# Fitting a minibinder to a bacterial plasmid stabilization system protein

The site on this bacterial plasmid stabilization system protein poses a mixed chemical problem. Its helices and adjoining strand carry hydrophobic side chains among charged and polar ones. A binder has to cover the oily patches while giving nearby charges either a partner or access to water.

Target sequence: MGRYRLSTTAQADLIDILAWTQRQFGEAARKRYETLLVTALRDISSQPDRSGSVERPELGDGVRSWHLHLSRDRARTATGIVRRPRHFLIYRVEDDQVVVGRVLHDAMELARHLDAEALWK

Starting binder, 88 residues: MSKRERLEALRDQYFNKYLSLKARNKRRRRRRRLYKSLEEDEDEDEEEEEEEEEGEDDEEEELYKKIAQRLYVIFLLYQLEEDEEEEE

Computed backbone of the complex, before any changes:
Amino acid sequence: MGRYRLSTTAQADLIDILAWTQRQFGEAARKRYETLLVTALRDISSQPDRSGSVERPELGDGVRSWHLHLSRDRARTATGIVRRPRHFLIYRVEDDQVVVGRVLHDAMELARHLDAEALWK
Amino acid sequence: MSKRERLEALRDQYFNKYLSLKARNKRRRRRRRLYKSLEEDEDEDEEEEEEEEEGEDDEEEELYKKIAQRLYVIFLLYQLEEDEEEEE
Repeated sequence: MGRYRLSTTAQADLIDILAWTQRQFGEAARKRYETLLVTALRDISSQPDRSGSVERPELGDGVRSWHLHLSRDRARTATGIVRRPRHFLIYRVEDDQVVVGRVLHDAMELARHLDAEALWK
Repeated sequence: MSKRERLEALRDQYFNKYLSLKARNKRRRRRRRLYKSLEEDEDEDEEEEEEEEEGEDDEEEELYKKIAQRLYVIFLLYQLEEDEEEEE
């Protein structure tokens, strides 16, 4: 079974998204997003090059992206699903472990947010 | 209450505290900027106290944010491990 970790920066991205989601849409929406994240992390950890993952050589050697909408339908909670997920997981494989470096909105210019190796720590 | 449920409750407690502090601090910064723009001259002692309060607010908010971040990492790890056990 695949393993994963979140970089320090990805953890900060996550908390910001969860905070914004709860402030705008409430606790149920935040919990739906949590389930989506778990599902997406499982998807890329079990098969990092699975269908739908996009190679991102412009972002760095071995970097891939996974849009959360690809995990949407498998991430149902008692209150439903996240209907229109808008974030990428930006990740690469290090020593047989998926490392998520950022969680970025799909409207962002991804290269502006992945320009240092320290982001992967 | 199970260990997972206790961890989830603790995570929610710290996460919600973080959100409360963030909202409070945003209101304090907005209020400070409003009053500052209404006064042409500012007492040096008052300005120093405002800077100290902002620093303390920022440190408290950052502490709860870091704790919530750590609890989210732990929660995500437990969710993945629990699901793997169910496949057997």

Every structure and binding outcome here is computed, and none is measured. The binder meets the target with two helices, and each step edits the working design, the best so far.

## Step 1: N16I/L76A/D83N

Binder N16, on helix 1, hydrogen-bonds to target Q22. On helix 2, L76 grazes a hydrophobic patch around target V38, and D83 forms a salt bridge with target R42. Predicted binding after N16I/L76A/D83N is weaker, so the start stays. The hydrogen bond and salt bridge disappear, and alanine reaches less of the patch. Any of these losses could contribute.

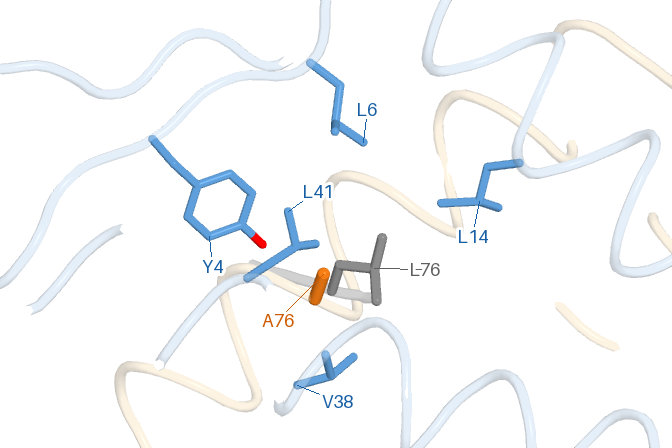
L76A near target Y4, L6, L14, V38 and L41, with the old side chain gray, the new one orange and the target blue. The close-ups each come from a single predicted structure, whose polar contacts are dashed; the text follows the consensus of the predictions, so the two can differ.

## Step 2: N16K

This edit changes only the asparagine bonded to target Q22. With N16K, predicted affinity falls, and the edit is dropped. Lysine pairs with target E27 but approaches positive R30, probably a poor trade for a neutral hydrogen bond.

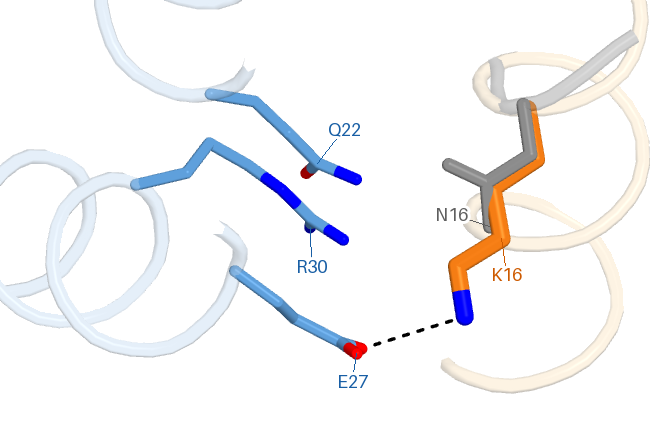
N16K with target Q22, E27 and R30.

## Step 3: L76I/Q79S/D83L

Binder L76 lightly touches the hydrophobic patch, Q79 rests against target V38, and D83 pairs with target R42. If L76I/Q79S/D83L goes ahead, the working design is predicted to be outperformed, so all three edits are carried forward. Isoleucine packs against target Y4 and V38, serine keeps the V38 contact, and leucine lies along R42. Better nonpolar packing may outweigh the lost salt bridge, though no single edit can take the credit.

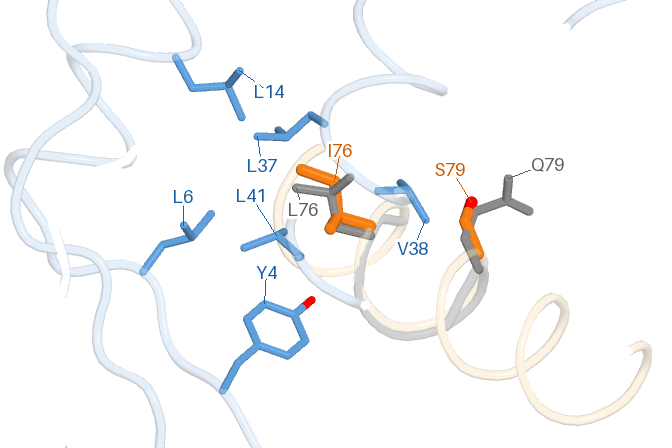
L76I/Q79S among target Y4, L6, L14, L37, V38 and L41.

## Step 4: K66L

Binder K66, on helix 2, has no lasting target contact. Predicted binding after K66L is about the same, and lysine stays. Leucine also makes no steady contact, so its hydrophobic surface presumably adds nothing to the interface.

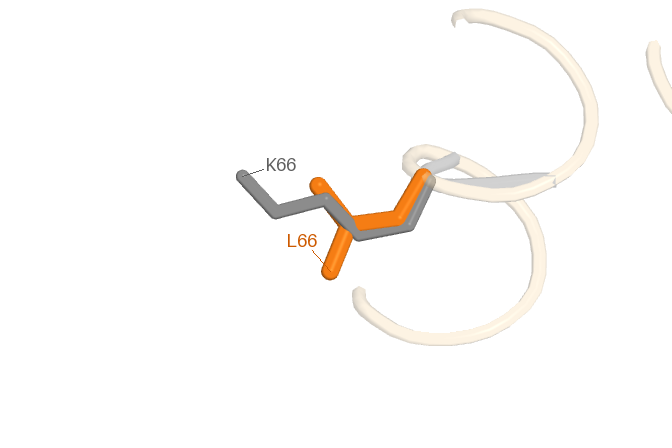
K66L, with no target residue close enough to draw.

## Step 5: R11I/N16K/E87A

Binder R11 pairs with target E34 near positive R30, N16 bonds to target Q22, and E87 pairs with target R42. With R11I/N16K/E87A, modelled affinity falls, and the set is discarded. Both salt bridges go, while lysine again turns to target E27. N16K is unfavorable alone in step 2, so it may explain part of the decline.

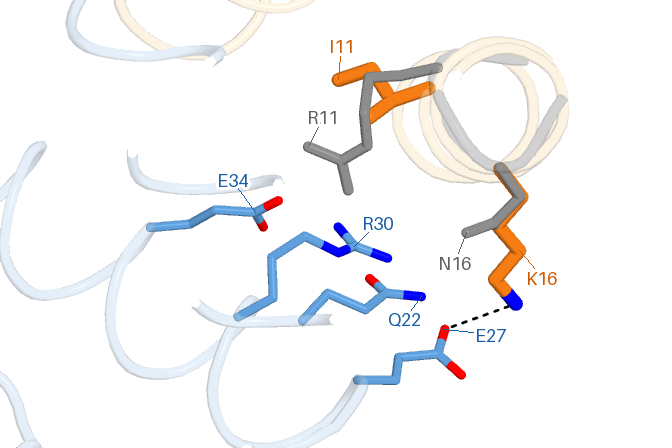
N16K and R11I with target Q22, E27, R30 and E34.

## Step 6: E8A/Q69M/L80I

Binder E8 pairs with target K31, Q69 bonds to target Q11 and touches I15, and L80 sits against target Y4, V38 and R42. Against E8A/Q69M/L80I, the working design is predicted to remain by far the better binder. The variant has no reliable modelled position on the target, so the loss cannot be traced to one edit.

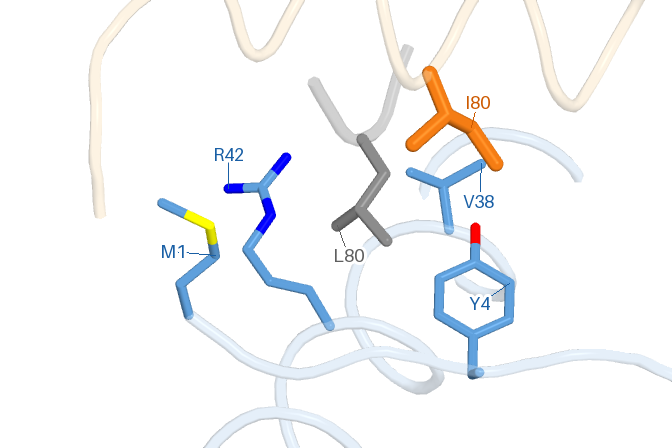
L80I with target M1, Y4, V38 and R42.

## Step 7: F15S

Binder F15, on helix 1, lies against target L18, A19, Q22 and R30. Predicted binding after F15S is much weaker, and phenylalanine stays. No dependable complex emerges. Small, polar serine probably leaves bare the surface that the ring covers.

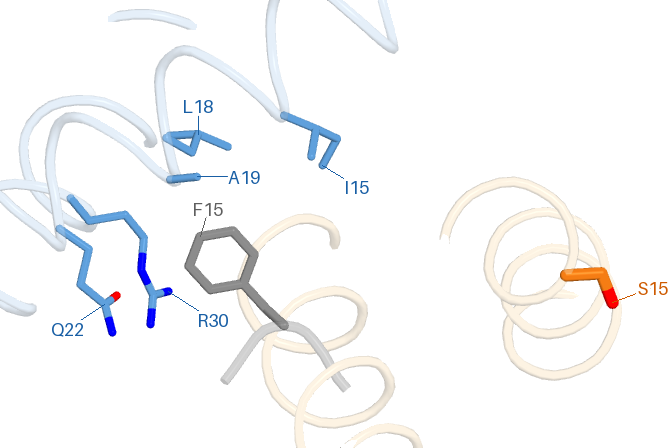
F15S laid onto the earlier design's pose, with target I15, L18, A19, Q22 and R30.

## Step 8: D12I/F15L/S79G

Binder D12 pairs with target R30 and K31, F15 covers the patch around target L18, and S79 touches target V38. With D12I/F15L/S79G, predicted affinity falls sharply, and none is kept. The binder's placement is uncertain. Lost charge pairing, the missing ring and glycine's tendency to loosen helices are all possible causes.

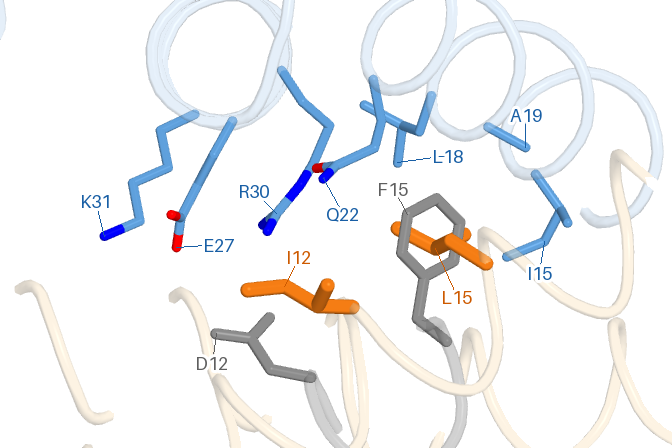
F15L and D12I near target L18, A19, Q22, R30 and K31.

## Step 9: F15I

Isoleucine replaces the ring touching target L18, A19, Q22 and R30. If F15I goes ahead, the working design is expected to be the better binder, so it stays. The new side chain packs only against target I15, suggesting that hydrophobicity without the ring's reach is insufficient.

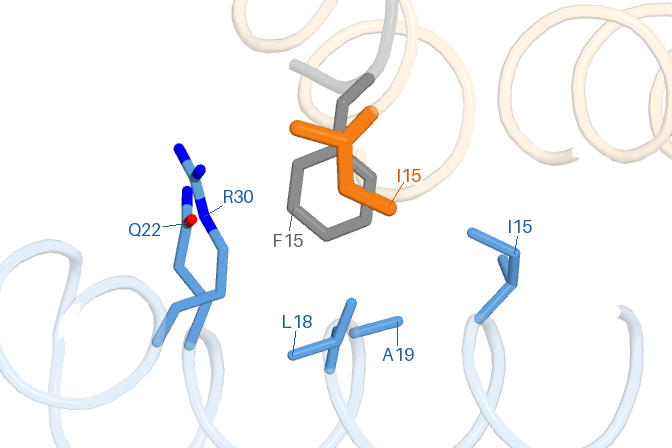
F15I with target I15, L18, A19, Q22 and R30.

## Step 10: F15L

Leucine now replaces the same ring, with no accompanying edits. Predicted binding after F15L is much weaker, and it is rejected. Of the ring's partners, only target R30 remains. This loss of coverage could suffice to explain step 8, although the contacts do not show why leucine fares worse than isoleucine.

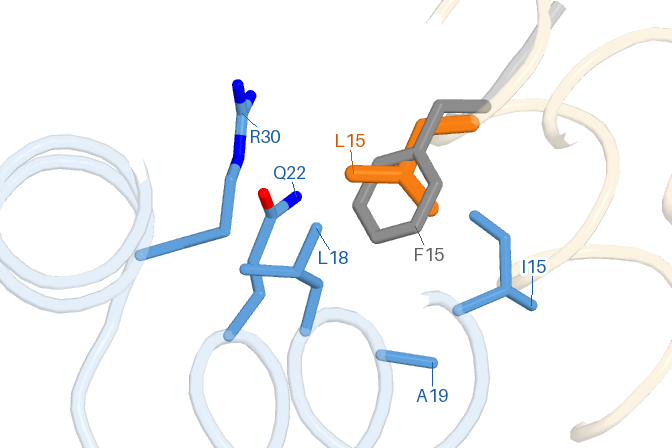
F15L with target I15, L18, A19, Q22 and R30.

## Step 11: K65E

Binder K65, on helix 2, rests against target I15 and forms a salt bridge with target D16. With K65E, computed affinity drops steeply, so lysine stays. The variant finds no convincing placement, plausibly because reversing the charge turns attraction to D16 into repulsion.

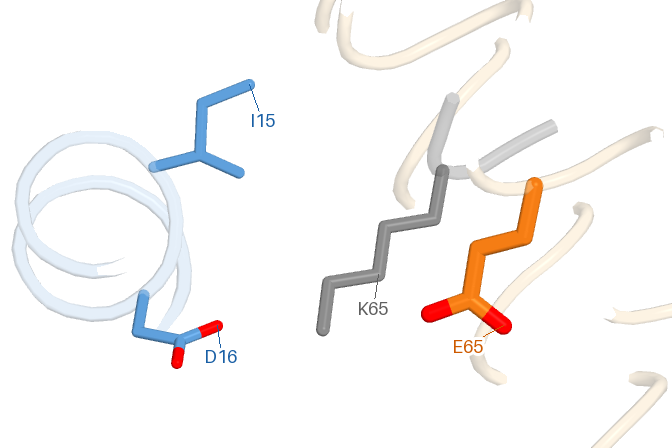
K65E with target I15 and D16.

## Step 12: Q69E

Binder Q69 hydrogen-bonds to target Q11 and packs against both Q11 and I15. With Q69E, the working design is predicted to be roughly matched, and it is retained. Glutamate keeps only the I15 contact, so the bond to Q11 appears dispensable.

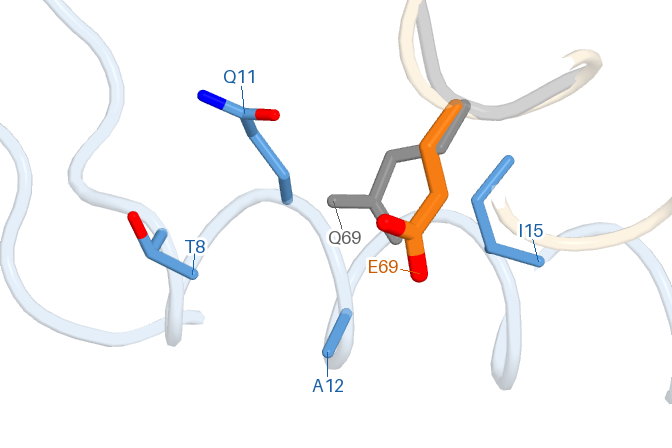
Q69E with target T8, Q11, A12 and I15.

## Step 13: R11I

Binder R11 sits between attraction to target E34 and repulsion from target R30. Predicted binding after R11I is about the same, and arginine stays. Isoleucine only brushes these residues, so losing both electrostatic effects may roughly cancel. This points toward the other edits as the trouble in step 5.

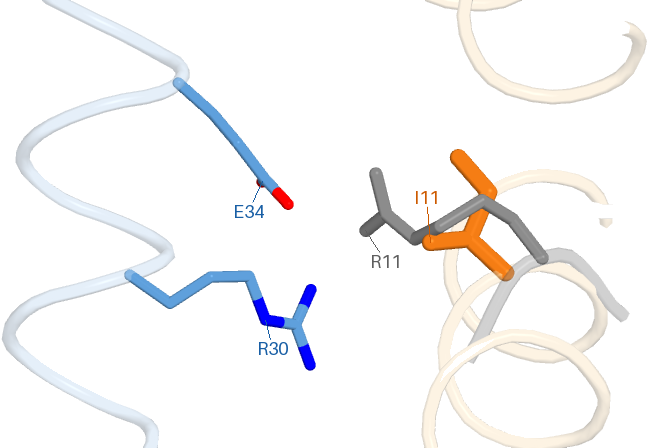
R11I with target R30 and E34.

## Step 14: F15W

Tryptophan replaces the phenylalanine lying against target L18, A19, Q22 and R30. With F15W, predicted affinity rises, and the edit joins the working design. The larger ring packs against target I15, L18, A19 and R30 and hydrogen-bonds to Q22, while binder N16 gives up its own bond there. Binder Y72 also gains packing against target R30, and F75 against target E34, although D12 loses its salt bridge to R30. A broad aromatic face with a hydrogen-bond donor seems to suit this polar-edged patch.

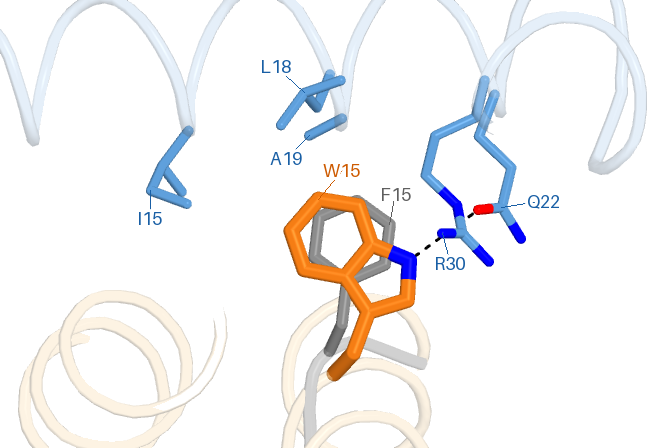
F15W with target I15, L18, A19, Q22 and R30.

## Step 15: L83M

Binder L83 lies along target R42. If L83M goes ahead, the working design is expected to be about matched, so leucine stays. Methionine also reaches target V38 and T39, but its greater flexibility may offset the added contact.

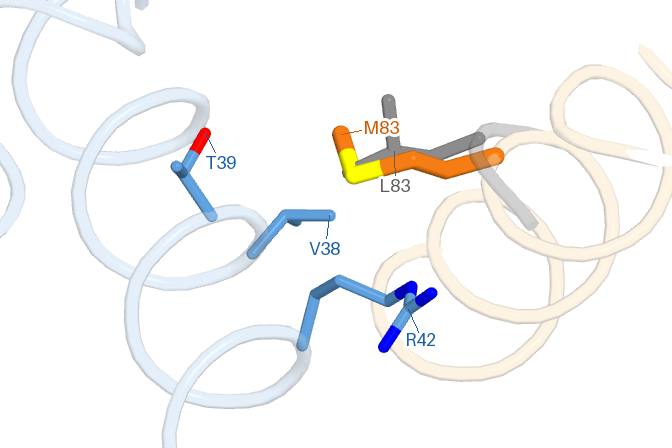
L83M with target V38, T39 and R42.

## Step 16: F75D/L77M/S79L

On binder helix 2, F75 touches target E34, L77 touches target Y4, and S79 touches target V38. Predicted binding after F75D/L77M/S79L is far weaker, and the set is dropped. No trustworthy arrangement is found. Aspartate might repel E34, or leucine might crowd V38, but the effects are not separated.

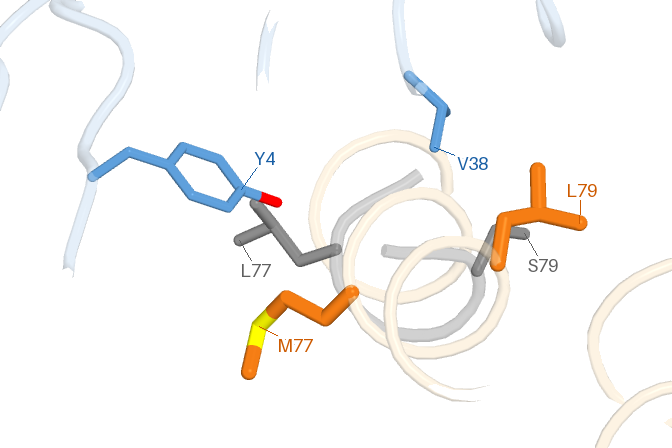
S79L and L77M with target Y4 and V38.

## Step 17: A68L

Binder A68, on helix 2, makes no persistent target contact. With A68L, modelled affinity falls a long way, and alanine stays. Leucine reaches target I15, but binder W15 loses its bond to target Q22, Q69 leaves target I15, and Y72 loses packing against target R30. Although binder D12 gains salt bridges, the added bulk probably disturbs the fit of its neighbors.

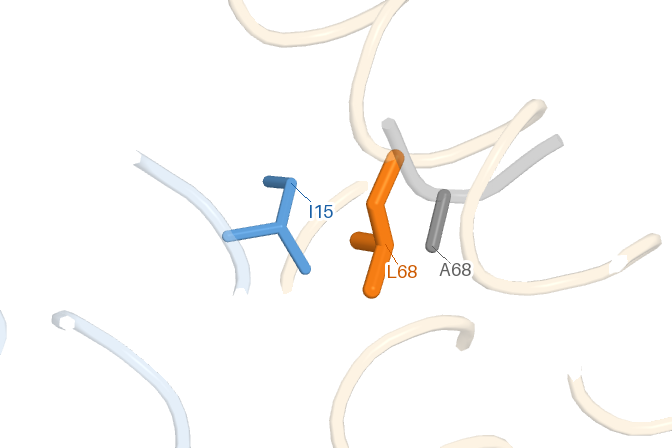
A68L with target I15.

## Step 18: E81K/E84Q/E87D

Near the binder's C-terminus, E81 and E84 skim target Y4, and E87 pairs with target R42. With E81K/E84Q/E87D, the working design is predicted to be roughly equalled, and it stays unchanged. Glutamine packs against target M1 and Y4, lysine remains marginal, and aspartate preserves the salt bridge. This edge seems fairly tolerant.

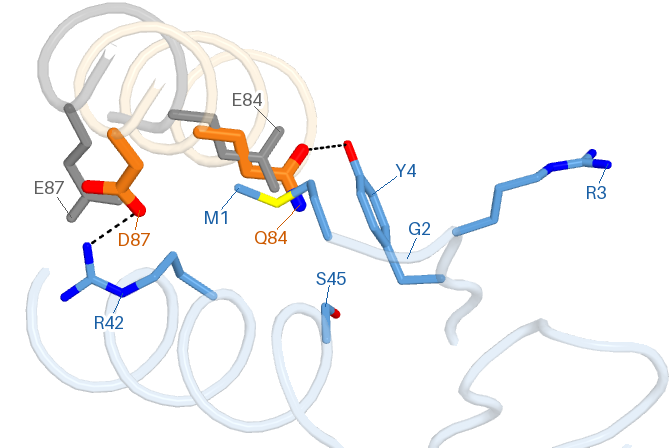
E84Q and E87D near target M1, Y4, R42 and S45.

## What this target wants from a binder

The best design carries F15W/L76I/Q79S/D83L. It has a confidently modelled interface and is predicted to bind far better than the start.

Final sequence: MSKRERLEALRDQYWNKYLSLKARNKRRRRRRRLYKSLEEDEDEDEEEEEEEEEGEDDEEEELYKKIAQRLYVIFILYSLEELEEEEE

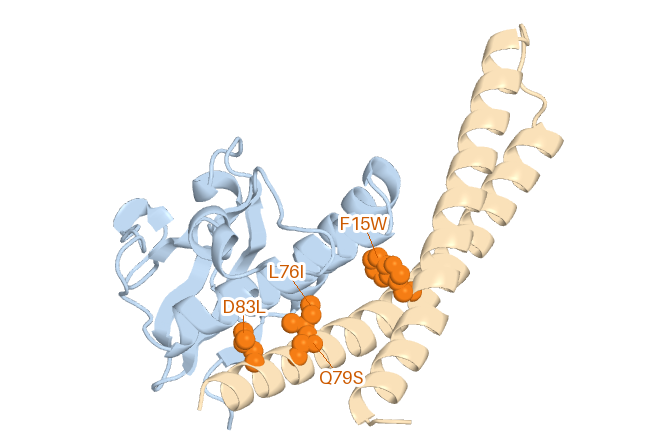
The whole final complex, with the target pale blue, the binder pale orange and side chains that differ from the start as orange spheres.

The predictions favor a large aromatic residue at binder position 15, ideally tryptophan, covering target I15, L18, A19 and R30 while bonding to Q22. They also favor a positive charge at binder position 65, facing target D16. Binder Y72 packs into the same region and bonds to target R30 and E34, though no step tests it.

Farther along helix 2, the favored design places hydrophobic I76, L77, L80 and L83, with a small S79, over target Y4, V38, L41 and R42. Support here comes mostly from grouped edits and modelled contacts. Binder positions 11, 66, 69 and 83, and the acidic tail, each tolerate at least one alternative.

The predictions argue against small or aliphatic residues at binder position 15, lysine at 16, a negative charge at 65 and bulk at 68. Added contact appears useful only when the surrounding side chains still fit.